The target was a HicA family toxin from a type II toxin-antitoxin system of Rhizobiaceae. The site, engaged by an antibody Fv, comprised a lysine- and arginine-bearing helix near the C-terminus, the strand and loop preceding it, and neighbouring loop residues.

Target sequence: MKREQFLRELRQIAKEQNKVLEIYEGKGKGSHYRAKYDGKISTIKSGELSPNYVRLVKKQLGIE

Starting Fv: VH: QVQLVQSGAEVKKPGASVKVSCKASGYDFTNYYIHWVRQAPGQGLEWMGYIFPGDGDTNYHQNFKDRVTMTRDTSISTAYMELSRLRSDDTAVYYCARMSDEAVYESDRPPWGQGTTVTVSS VL: DIVMSQSPSSLSASVGDRVTITCKSSQSLSEGNSGDNYLAWYQQKPGKSPKLLIYWATNRASGVPDRFSGSGSGTDFTLTISSLQPEDFATYYCQQRYYGYTFGQGTKLEIK

The two are predicted to dock like this:
């Protein structure tokens, strides 16, 4: 799935859970985003995200 | 500074079980998978599965799903791999490892444990 | 399962040689058309734990010398050592990280 599609999914989950999702762009060389959700932090690379990658980000953010 | 330190060598008989420990230090133990990988003498690396220590969720390779149990104790930052109904072809070095190039931008080189030799002989 | 096949199983080479090792997956390791490929390369010396060399097919891990490079995409991948050094004699493994975490069978690189 593309990063933008994944971010849309995360924003929808945050809305449904009534929680704040924060996305920070441009950390360092500009290709990685930093996501903060319910006090938990992960990074989201640019481009196409594998099933393994998406699963780990959700785990790190406490989404499963 | 980031380390995975494993329990010592074990000798077992066929039909027994073995439980290997992997103590993590230098990072947030609850936020990264711990993978288990084994290597029989003279053979290649074989991925067994992982645990997410934050919630205890596991994913086992189909070859091990009936015999392996991966657990953790977050109070002592330790992961465990238990393999039951041991056979002689389970003789191997067992590694715990991080493979944190997935979803992690700050990890320079994910650590591997030093390995635990398990010998299964009658 | 994604099956990983390495070639050759072993090879002999001299210090200073250029060495190539290939890895082929049973299905594409690329998600979509972005060019990101979920393949890693490891180096393992006898009695030691494996050491990550390359992640995402082409990125060197921290502290890995420039003589190591990864290339390829989709199902076909190559590890190249541009000028072999004495410390490079080891076994090399590819690993897919697209779905599961399976390894190739390994390539043993020996001194000639």
């Amino acid at each position: 799935m593309k990063r933008e599609q994944f971010l849309r999914e995360l924003r929808q989950i945050a809305k449904e859970q009534n929680k704040v999702l924060e996305i920070y762009e441009g950390k360092g060389k500009g290709s990685h985003y930093r996501a903060k959700y319910d006090g938990k932090i992960s990074t989201i690379k640019s481009g196409e995200l594998s099933p393994n990658y998406v699963r780990l980000v959700k785990k790190q953010l406490g989404i499963e | 500074q980031v380390q995975l330190v494993q329990s010592g060598a074990e000798v077992k008989k066929p039909g027994a079980s073995v439980k290997v420990s992997c103590k993590a230090s230098g990072y947030d133990f609850t936020n990264y998978y711990i993978h288990w990988v084994r290597q029989a003498p003279g053979q290649g690396l074989e991925w067994m599965g992982y645990i997410f220590p934050g919630d205890g969720d596991t994913n086992y390779h189909q070859n091990f799903k009936d015999r392996v149990t991966m657990t953790r104790d977050t109070s002592i930052s330790t992961a465990y791999m238990e393999l039951s109904r041991l056979r002689s072809d389970d003789t191997a070095v067992y590694y715990c490892a991080r493979m944190s190039d997935e979803a992690v931008y700050e990890s320079d080189r994910p650590p591997w444990g030093q390995g635990t030799t398990v010998t299964v002989s009658s | 399962d994604i099956v990983m096949s390495q070639s050759p199983s072993s090879l002999s080479a001299s210090v200073g040689d250029r060495v190539t090792i290939t890895c082929k997956s049973s299905q594409s390791l690329s998600e979509g058309n972005s060019g990101d490929n979920y393949l890693a390369w490891y180096q393992q010396k006898p009695g030691k734990s494996p050491k990550l060399l390359i992640y995402w097919a082409t990125n060197r891990a921290s502290g890995v010398p420039d003589r190591f490079s990864g290339s390829g995409s989709g199902t076909d991948f190559t590890l190249t050592i541009s000028s072999l050094q004495p410390e490079d004699f080891a076994t090399y493994y590819c690993q897919q990280r697209y779905y599961g975490y399976t390894f190739g069978q390994g390539t043993k690189l020996e001194i000639k």

Binder residues carry the prefix H: (heavy) or L: (light) and are numbered sequentially along each chain; unprefixed residues belong to the target. All structures and binding outcomes were computed, and none was measured.

## Variant 1

H:E102->T/L:Y38->M was applied to the starting design. H:E102 in CDR-H3 had rested on L56, while L:Y38 in CDR-L1 had packed against K45, S50 and Y53 and hydrogen-bonded to K45 and the backbones of E48 and S50. Predicted binding was reduced, leaving the start as the running best. No reliable pose emerged to show which substitution was responsible.

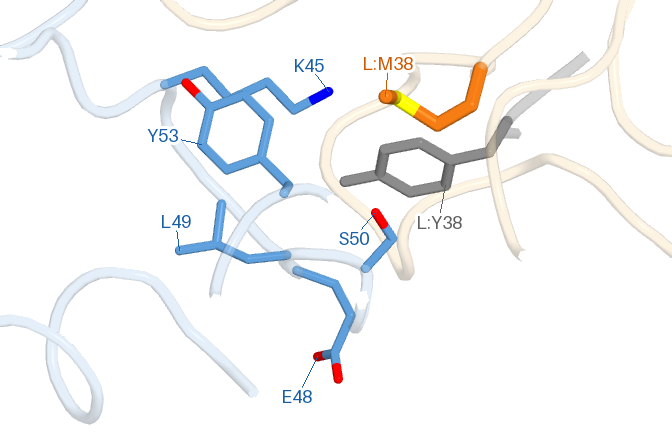
L:Y38->M near K45, E48, S50 and Y53, with the old side chain gray, the new one orange and target residues blue. These views use one predicted model apiece and draw its polar contacts as dashes; the text goes by what most predictions agree on, which may be fewer bonds.

## Variant 2

H:F52->W/L:Y38->R replaced the same tyrosine and enlarged a CDR-H2 ring lying against L56 and K59. The pair reduced predicted binding and was dropped. The pose was uncertain, so repulsion between the arginine and K45, or crowding by the tryptophan, remained conjecture.

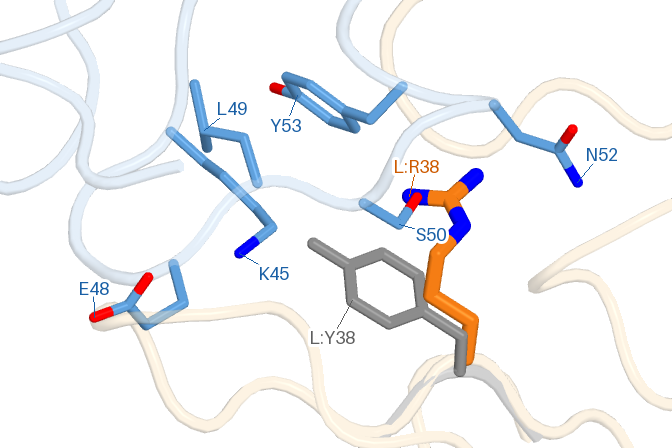
L:Y38->R laid onto the earlier pose, with K45, E48, S50 and Y53.

## Variant 3

L:R97->T changed a CDR-L3 residue whose backbone hydrogen-bonded to N52. Predicted binding improved, and this variant became the running best. Threonine kept the bond, while L:W56 gained packing against Y53 and H:Y105 lost contact with H32. The backbone bond needed no arginine, and removing a positive charge may have suited this basic site.

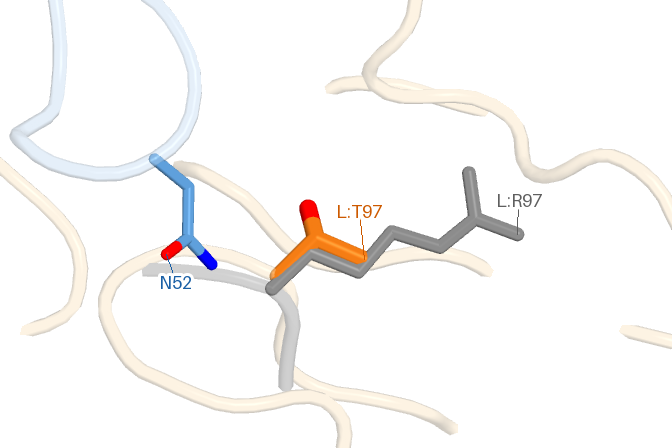
L:R97->T beside N52.

## Variant 4

H:D101->K reversed the charge of a CDR-H3 residue that only grazed N52, Y53 and L56. Predicted binding was greatly reduced, and the aspartate was retained. No dependable pose was obtained. A longer, positive side chain may have fitted poorly beside the basic helix, or the aspartate may have supported its own loop.

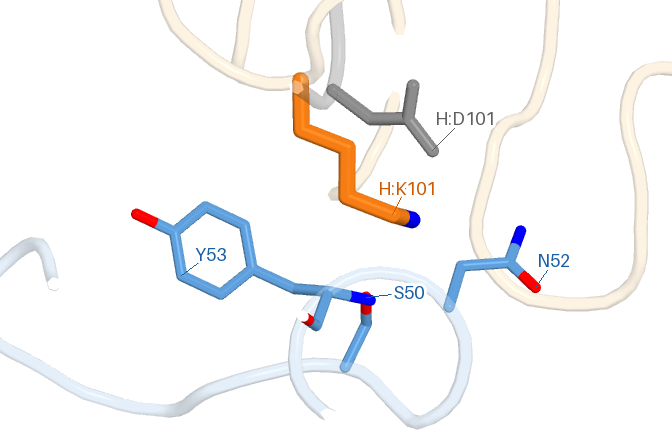
H:D101->K laid onto the earlier pose, with S50, N52 and Y53.

## Variant 5

L:W56->D/L:Y98->M/L:Y99->Q replaced three aromatic residues. L:W56 in CDR-L2 had contacted H32, K45 and Y53. In CDR-L3, both tyrosines had packed against P51, and L:Y98 also touched S50 and bonded to N52 through its backbone. A large reduction in predicted binding ruled the set out. Loss of broad packing surfaces was a plausible cause, although the complex could not be placed reliably.

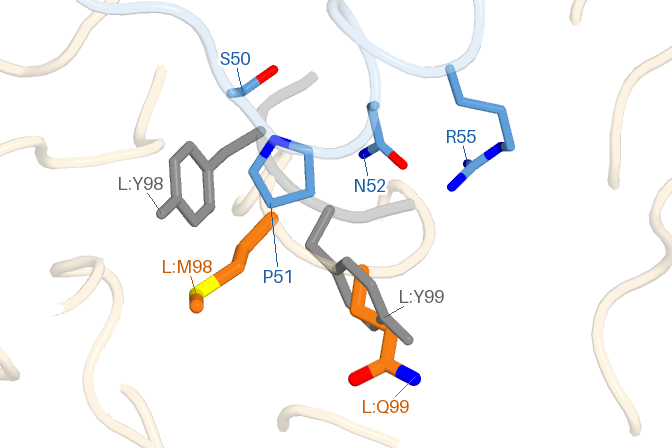
L:Y98->M/L:Y99->Q near S50, P51, N52 and R55.

## Variant 6

H:Y50->W/H:D55->N/H:D57->S altered CDR-H2, where the tyrosine lightly touched R55 and both aspartates formed salt bridges with K59. Predicted binding was sharply reduced, and the running best stood. There was no trustworthy pose. Neutralising both partners of K59 probably contributed, but this was not separated from the added bulk of tryptophan.

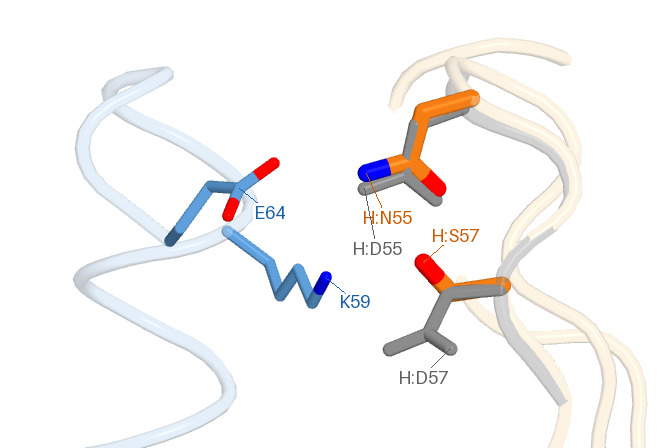
H:D55->N/H:D57->S laid onto the earlier pose, with K59 and E64.

## Variant 7

L:Y38->A truncated the tyrosine that now packed against K45, L49 and S50 and hydrogen-bonded to K45 and the E48 and S50 backbones. The substitution improved predicted binding and was carried forward. Alanine merely brushed S50, but L:E31 gained a backbone hydrogen bond to E48. A small residue may have let CDR-L1 settle against the target loop. Methionine and arginine would have left less room, though neither was tested alone.

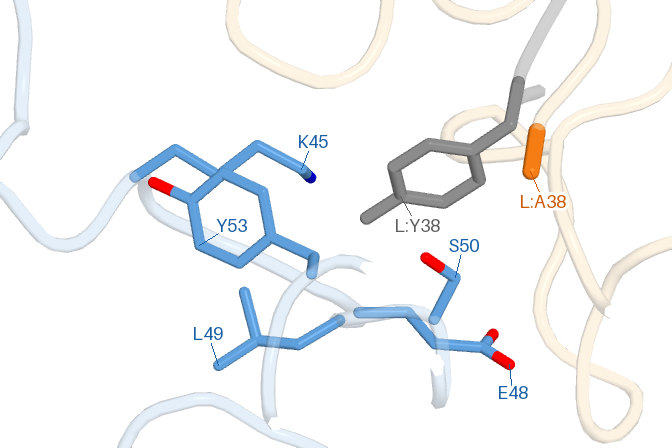
L:Y38->A near K45, E48, L49 and S50.

## Variant 8

L:S30->H enlarged a CDR-L1 serine in marginal contact with E48. Predicted binding was strongly reduced, so serine stayed. Histidine made no persistent target contact, and the contacts did not explain the loss.

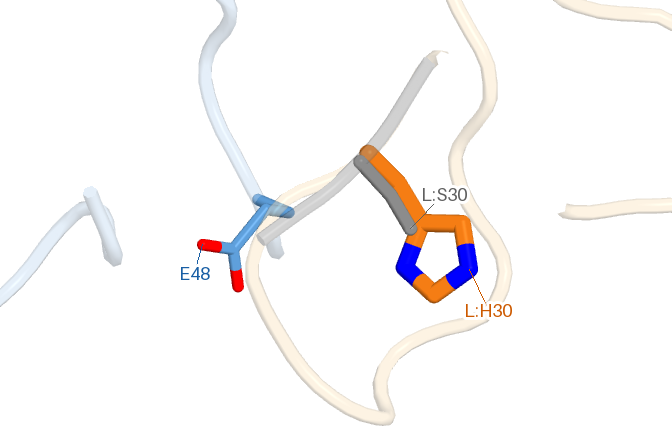
L:S30->H near E48.

## Variant 9

L:W56->Y put a smaller aromatic residue where tryptophan covered K45, S50 and Y53. The result was a large reduction in predicted binding, and the variant was set aside. Tyrosine reached only K45, suggesting that the wider coverage mattered in this background.

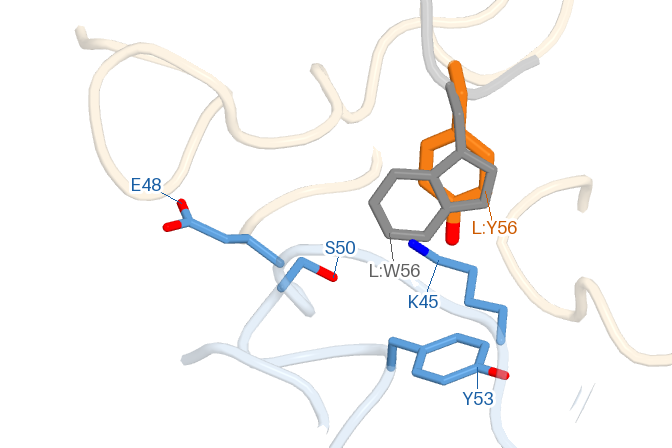
L:W56->Y with K45, E48, S50 and Y53.

## Variant 10

H:N31->Y changed a CDR-H1 residue that lay against Q60 and hydrogen-bonded to it through the backbone. With predicted binding greatly reduced, it was not kept. Tyrosine found no stable target contact. H:Y50 gained a hydrogen bond to R55, but L:E31 and L:D36 lost theirs to E48, hinting that the bulky ring disturbed the fit across the interface.

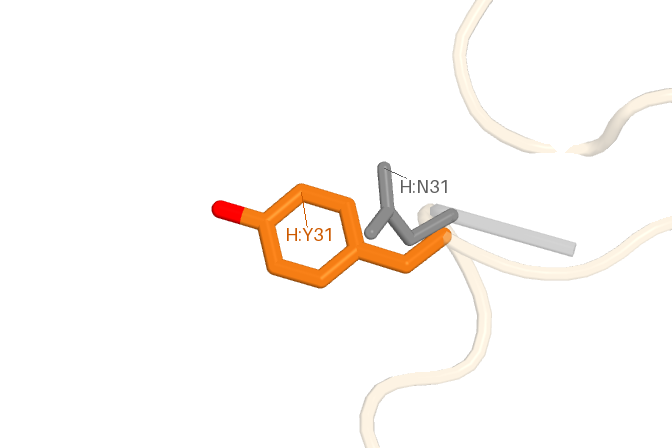
H:N31->Y, with the old binder laid onto the new pose and no target residue close enough to draw.

## Variant 11

H:N31->G removed the side chain from that same Q60 contact. Predicted binding was essentially unchanged, and the running best kept its asparagine. Glycine had no lasting target contact, and the pose shifted: H:Y33 and H:Y50 gained hydrogen bonds to R55, while H:D57 stopped packing against K59 and L:E31 lost its bonds to M1 and E48. These changes may have balanced, so losing the Q60 contact was unlikely to explain the tyrosine result alone.

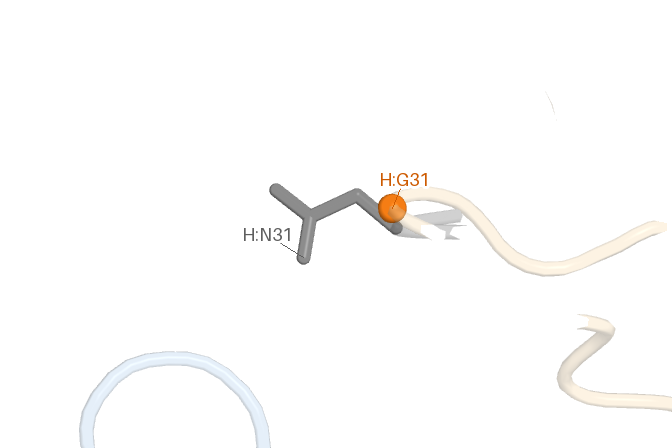
H:N31->G, with the old binder laid onto the new pose and no target residue within drawing range.

## Variant 12

H:Y33->D/L:Y98->F changed a CDR-H1 tyrosine resting on L56 and the CDR-L3 tyrosine contacting S50, P51 and N52. Predicted binding was much reduced, and both were discarded. No reliable pose resulted. Placing a charge against hydrophobic L56 seemed the likelier cause, but loss of the L:Y98 hydroxyl could not be excluded.

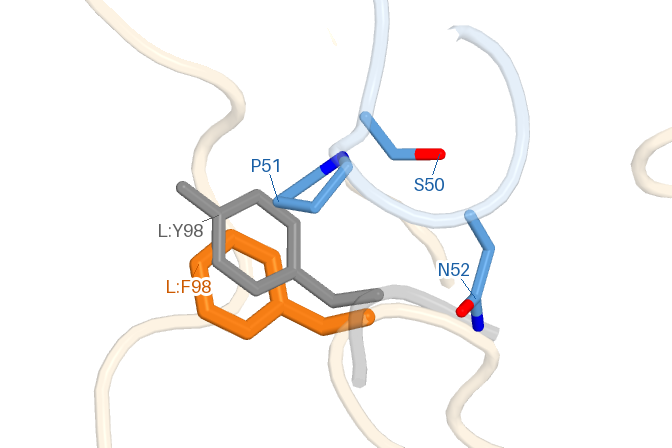
L:Y98->F laid onto the earlier pose, with S50, P51 and N52.

## Variant 13

H:Y33->F/H:I34->L/L:W56->Y changed the tyrosine on L56, a neighbour without regular target contact, and the tryptophan over K45, S50 and Y53. Together they improved predicted binding and gave a new running best. H:F33 packed against R55, L56 and K59, H:Y50 gained packing and a hydrogen bond with R55, and H:D55 packed against K59. H:L34 stayed off the target, and L:Y56 again reached only K45. Because L:W56->Y alone had been unfavourable, the heavy-chain pair probably compensated through a closer fit to the helix.

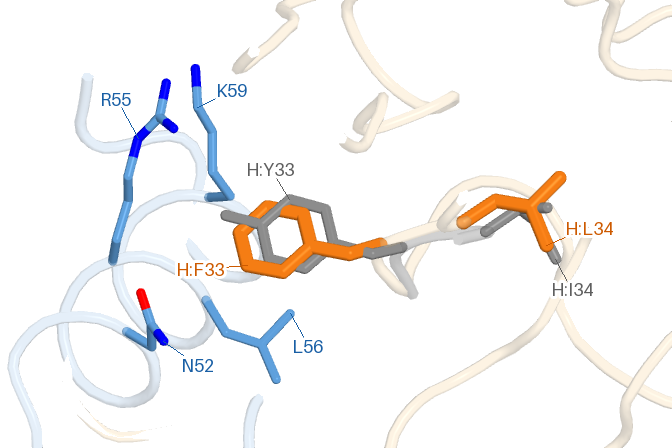
H:Y33->F/H:I34->L near N52, R55, L56 and K59.

## Variant 14

L:E31->M replaced a CDR-L1 glutamate that hydrogen-bonded to the M1 backbone but sat near the like-charged E48. This left predicted binding about unchanged and was not adopted. Methionine packed against E48, L49 and S50, and L:N33 gained a backbone bond to E48. Losses may have offset these gains, including the L:D36 salt bridge to K45 and packing by H:D55 on K59 and L:Y98 on S50.

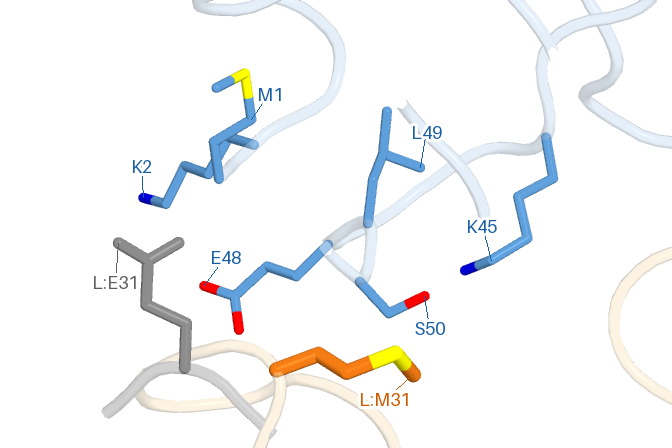
L:E31->M with M1, K45, E48, L49 and S50.

## Variant 15

L:G100->E added an acidic side chain to a CDR-L3 glycine whose backbone bonded to N52. Predicted binding was greatly reduced, and glycine remained. The bond persisted, so the contacts offered no explanation; the loop may have required glycine's small size or conformational freedom.

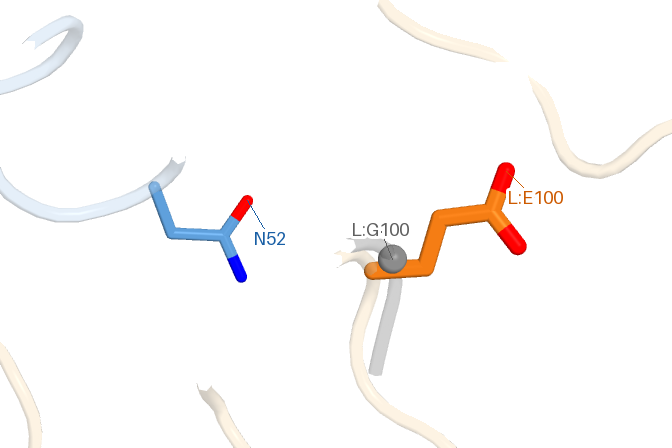
L:G100->E beside N52.

## Variant 16

H:Y105->E/L:G35->D introduced acids at a CDR-H3 position by then lacking consistent target contact and a CDR-L1 position that skimmed E48. Predicted binding was improved, and both were carried forward. H:E105 packed against T43, whereas L:D35 held no stable contact. L:D36 gained packing against E48, and H:Y50 lost its packing against R55. Added negative charge may have complemented the basic site, although no new salt bridge appeared and neither substitution was tested alone.

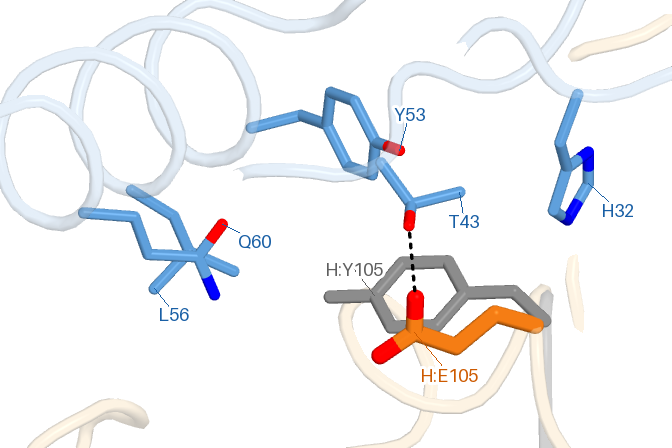
H:Y105->E with H32, T43, Y53, L56 and Q60.

## Variant 17

H:Y32->F/H:F33->L/L:D36->E altered CDR-H1 and CDR-L1. H:Y32 had grazed L56 and Q60, and H:F33 had spanned R55, L56 and K59. L:D36 had formed a salt bridge with K45, packed against E48 and bonded to its backbone. The combination sharply reduced predicted binding and was rejected. H:F32 only brushed Q60, H:L33 reached only L56, and L:E36 kept only the salt bridge, while L:E31 lost its backbone bond to E48. Poorer helix coverage and a looser hold on E48 could each have contributed.

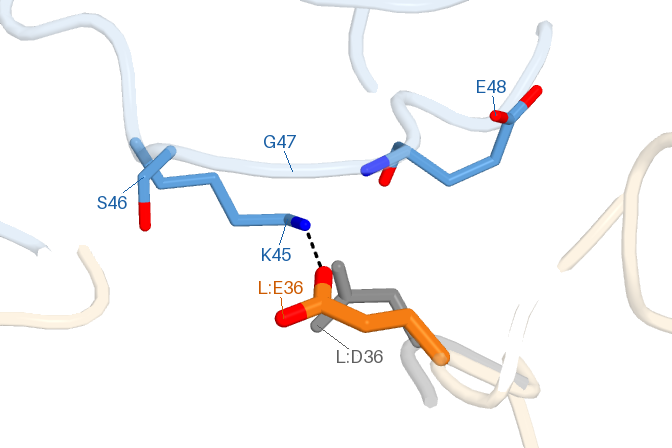
L:D36->E with K45, S46, G47 and E48.

## Overall best design

Variant 16 was the overall best, with predicted binding greatly improved over the start. It carried H:Y33->F/H:I34->L/H:Y105->E/L:G35->D/L:Y38->A/L:W56->Y/L:R97->T, and its interface was modelled with confidence.

Final Fv: VH: QVQLVQSGAEVKKPGASVKVSCKASGYDFTNYFLHWVRQAPGQGLEWMGYIFPGDGDTNYHQNFKDRVTMTRDTSISTAYMELSRLRSDDTAVYYCARMSDEAVEESDRPPWGQGTTVTVSS VL: DIVMSQSPSSLSASVGDRVTITCKSSQSLSEGNSDDNALAWYQQKPGKSPKLLIYYATNRASGVPDRFSGSGSGTDFTLTISSLQPEDFATYYCQQTYYGYTFGQGTKLEIK

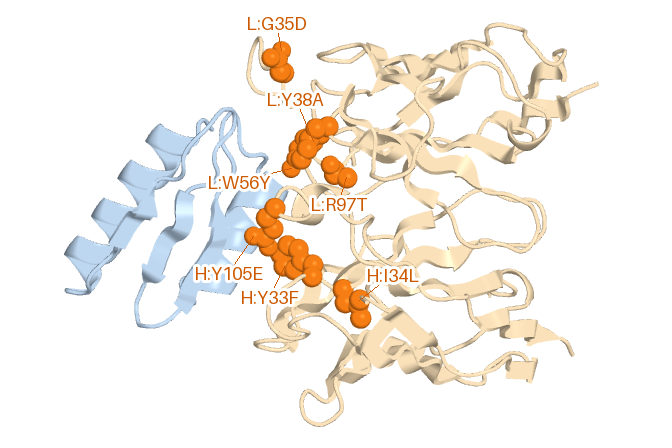
The final complex, with the target pale blue, the binder pale orange and side chains differing from the start as orange spheres.

## What the predictions favoured

On the target helix, the predictions favoured aromatic packing flanked by acids. H:F33 and H:F52 together covered R55, L56, K59 and Q60, H:Y50 hydrogen-bonded to R55, and H:D55 and H:D57 paired with K59, the latter also with R55. At the start of the helix, CDR-L3 held N52 through backbone bonds, with threonine preferred at L:97, glycine at L:100 and a tyrosine at L:98 against S50 and P51. The preceding target loop suited a short acid at L:36 joining K45 and E48, an aromatic residue at L:56 against K45, and a small residue at L:38.

The single substitutions to avoid were lysine at H:101, tyrosine at H:31, histidine at L:30 and glutamate at L:100, all of which enlarged the side chain. Combinations that removed the CDR-H2 acids or the interface rings also reduced predicted binding, and tyrosine at L:56 was accepted only alongside H:Y33->F/H:I34->L.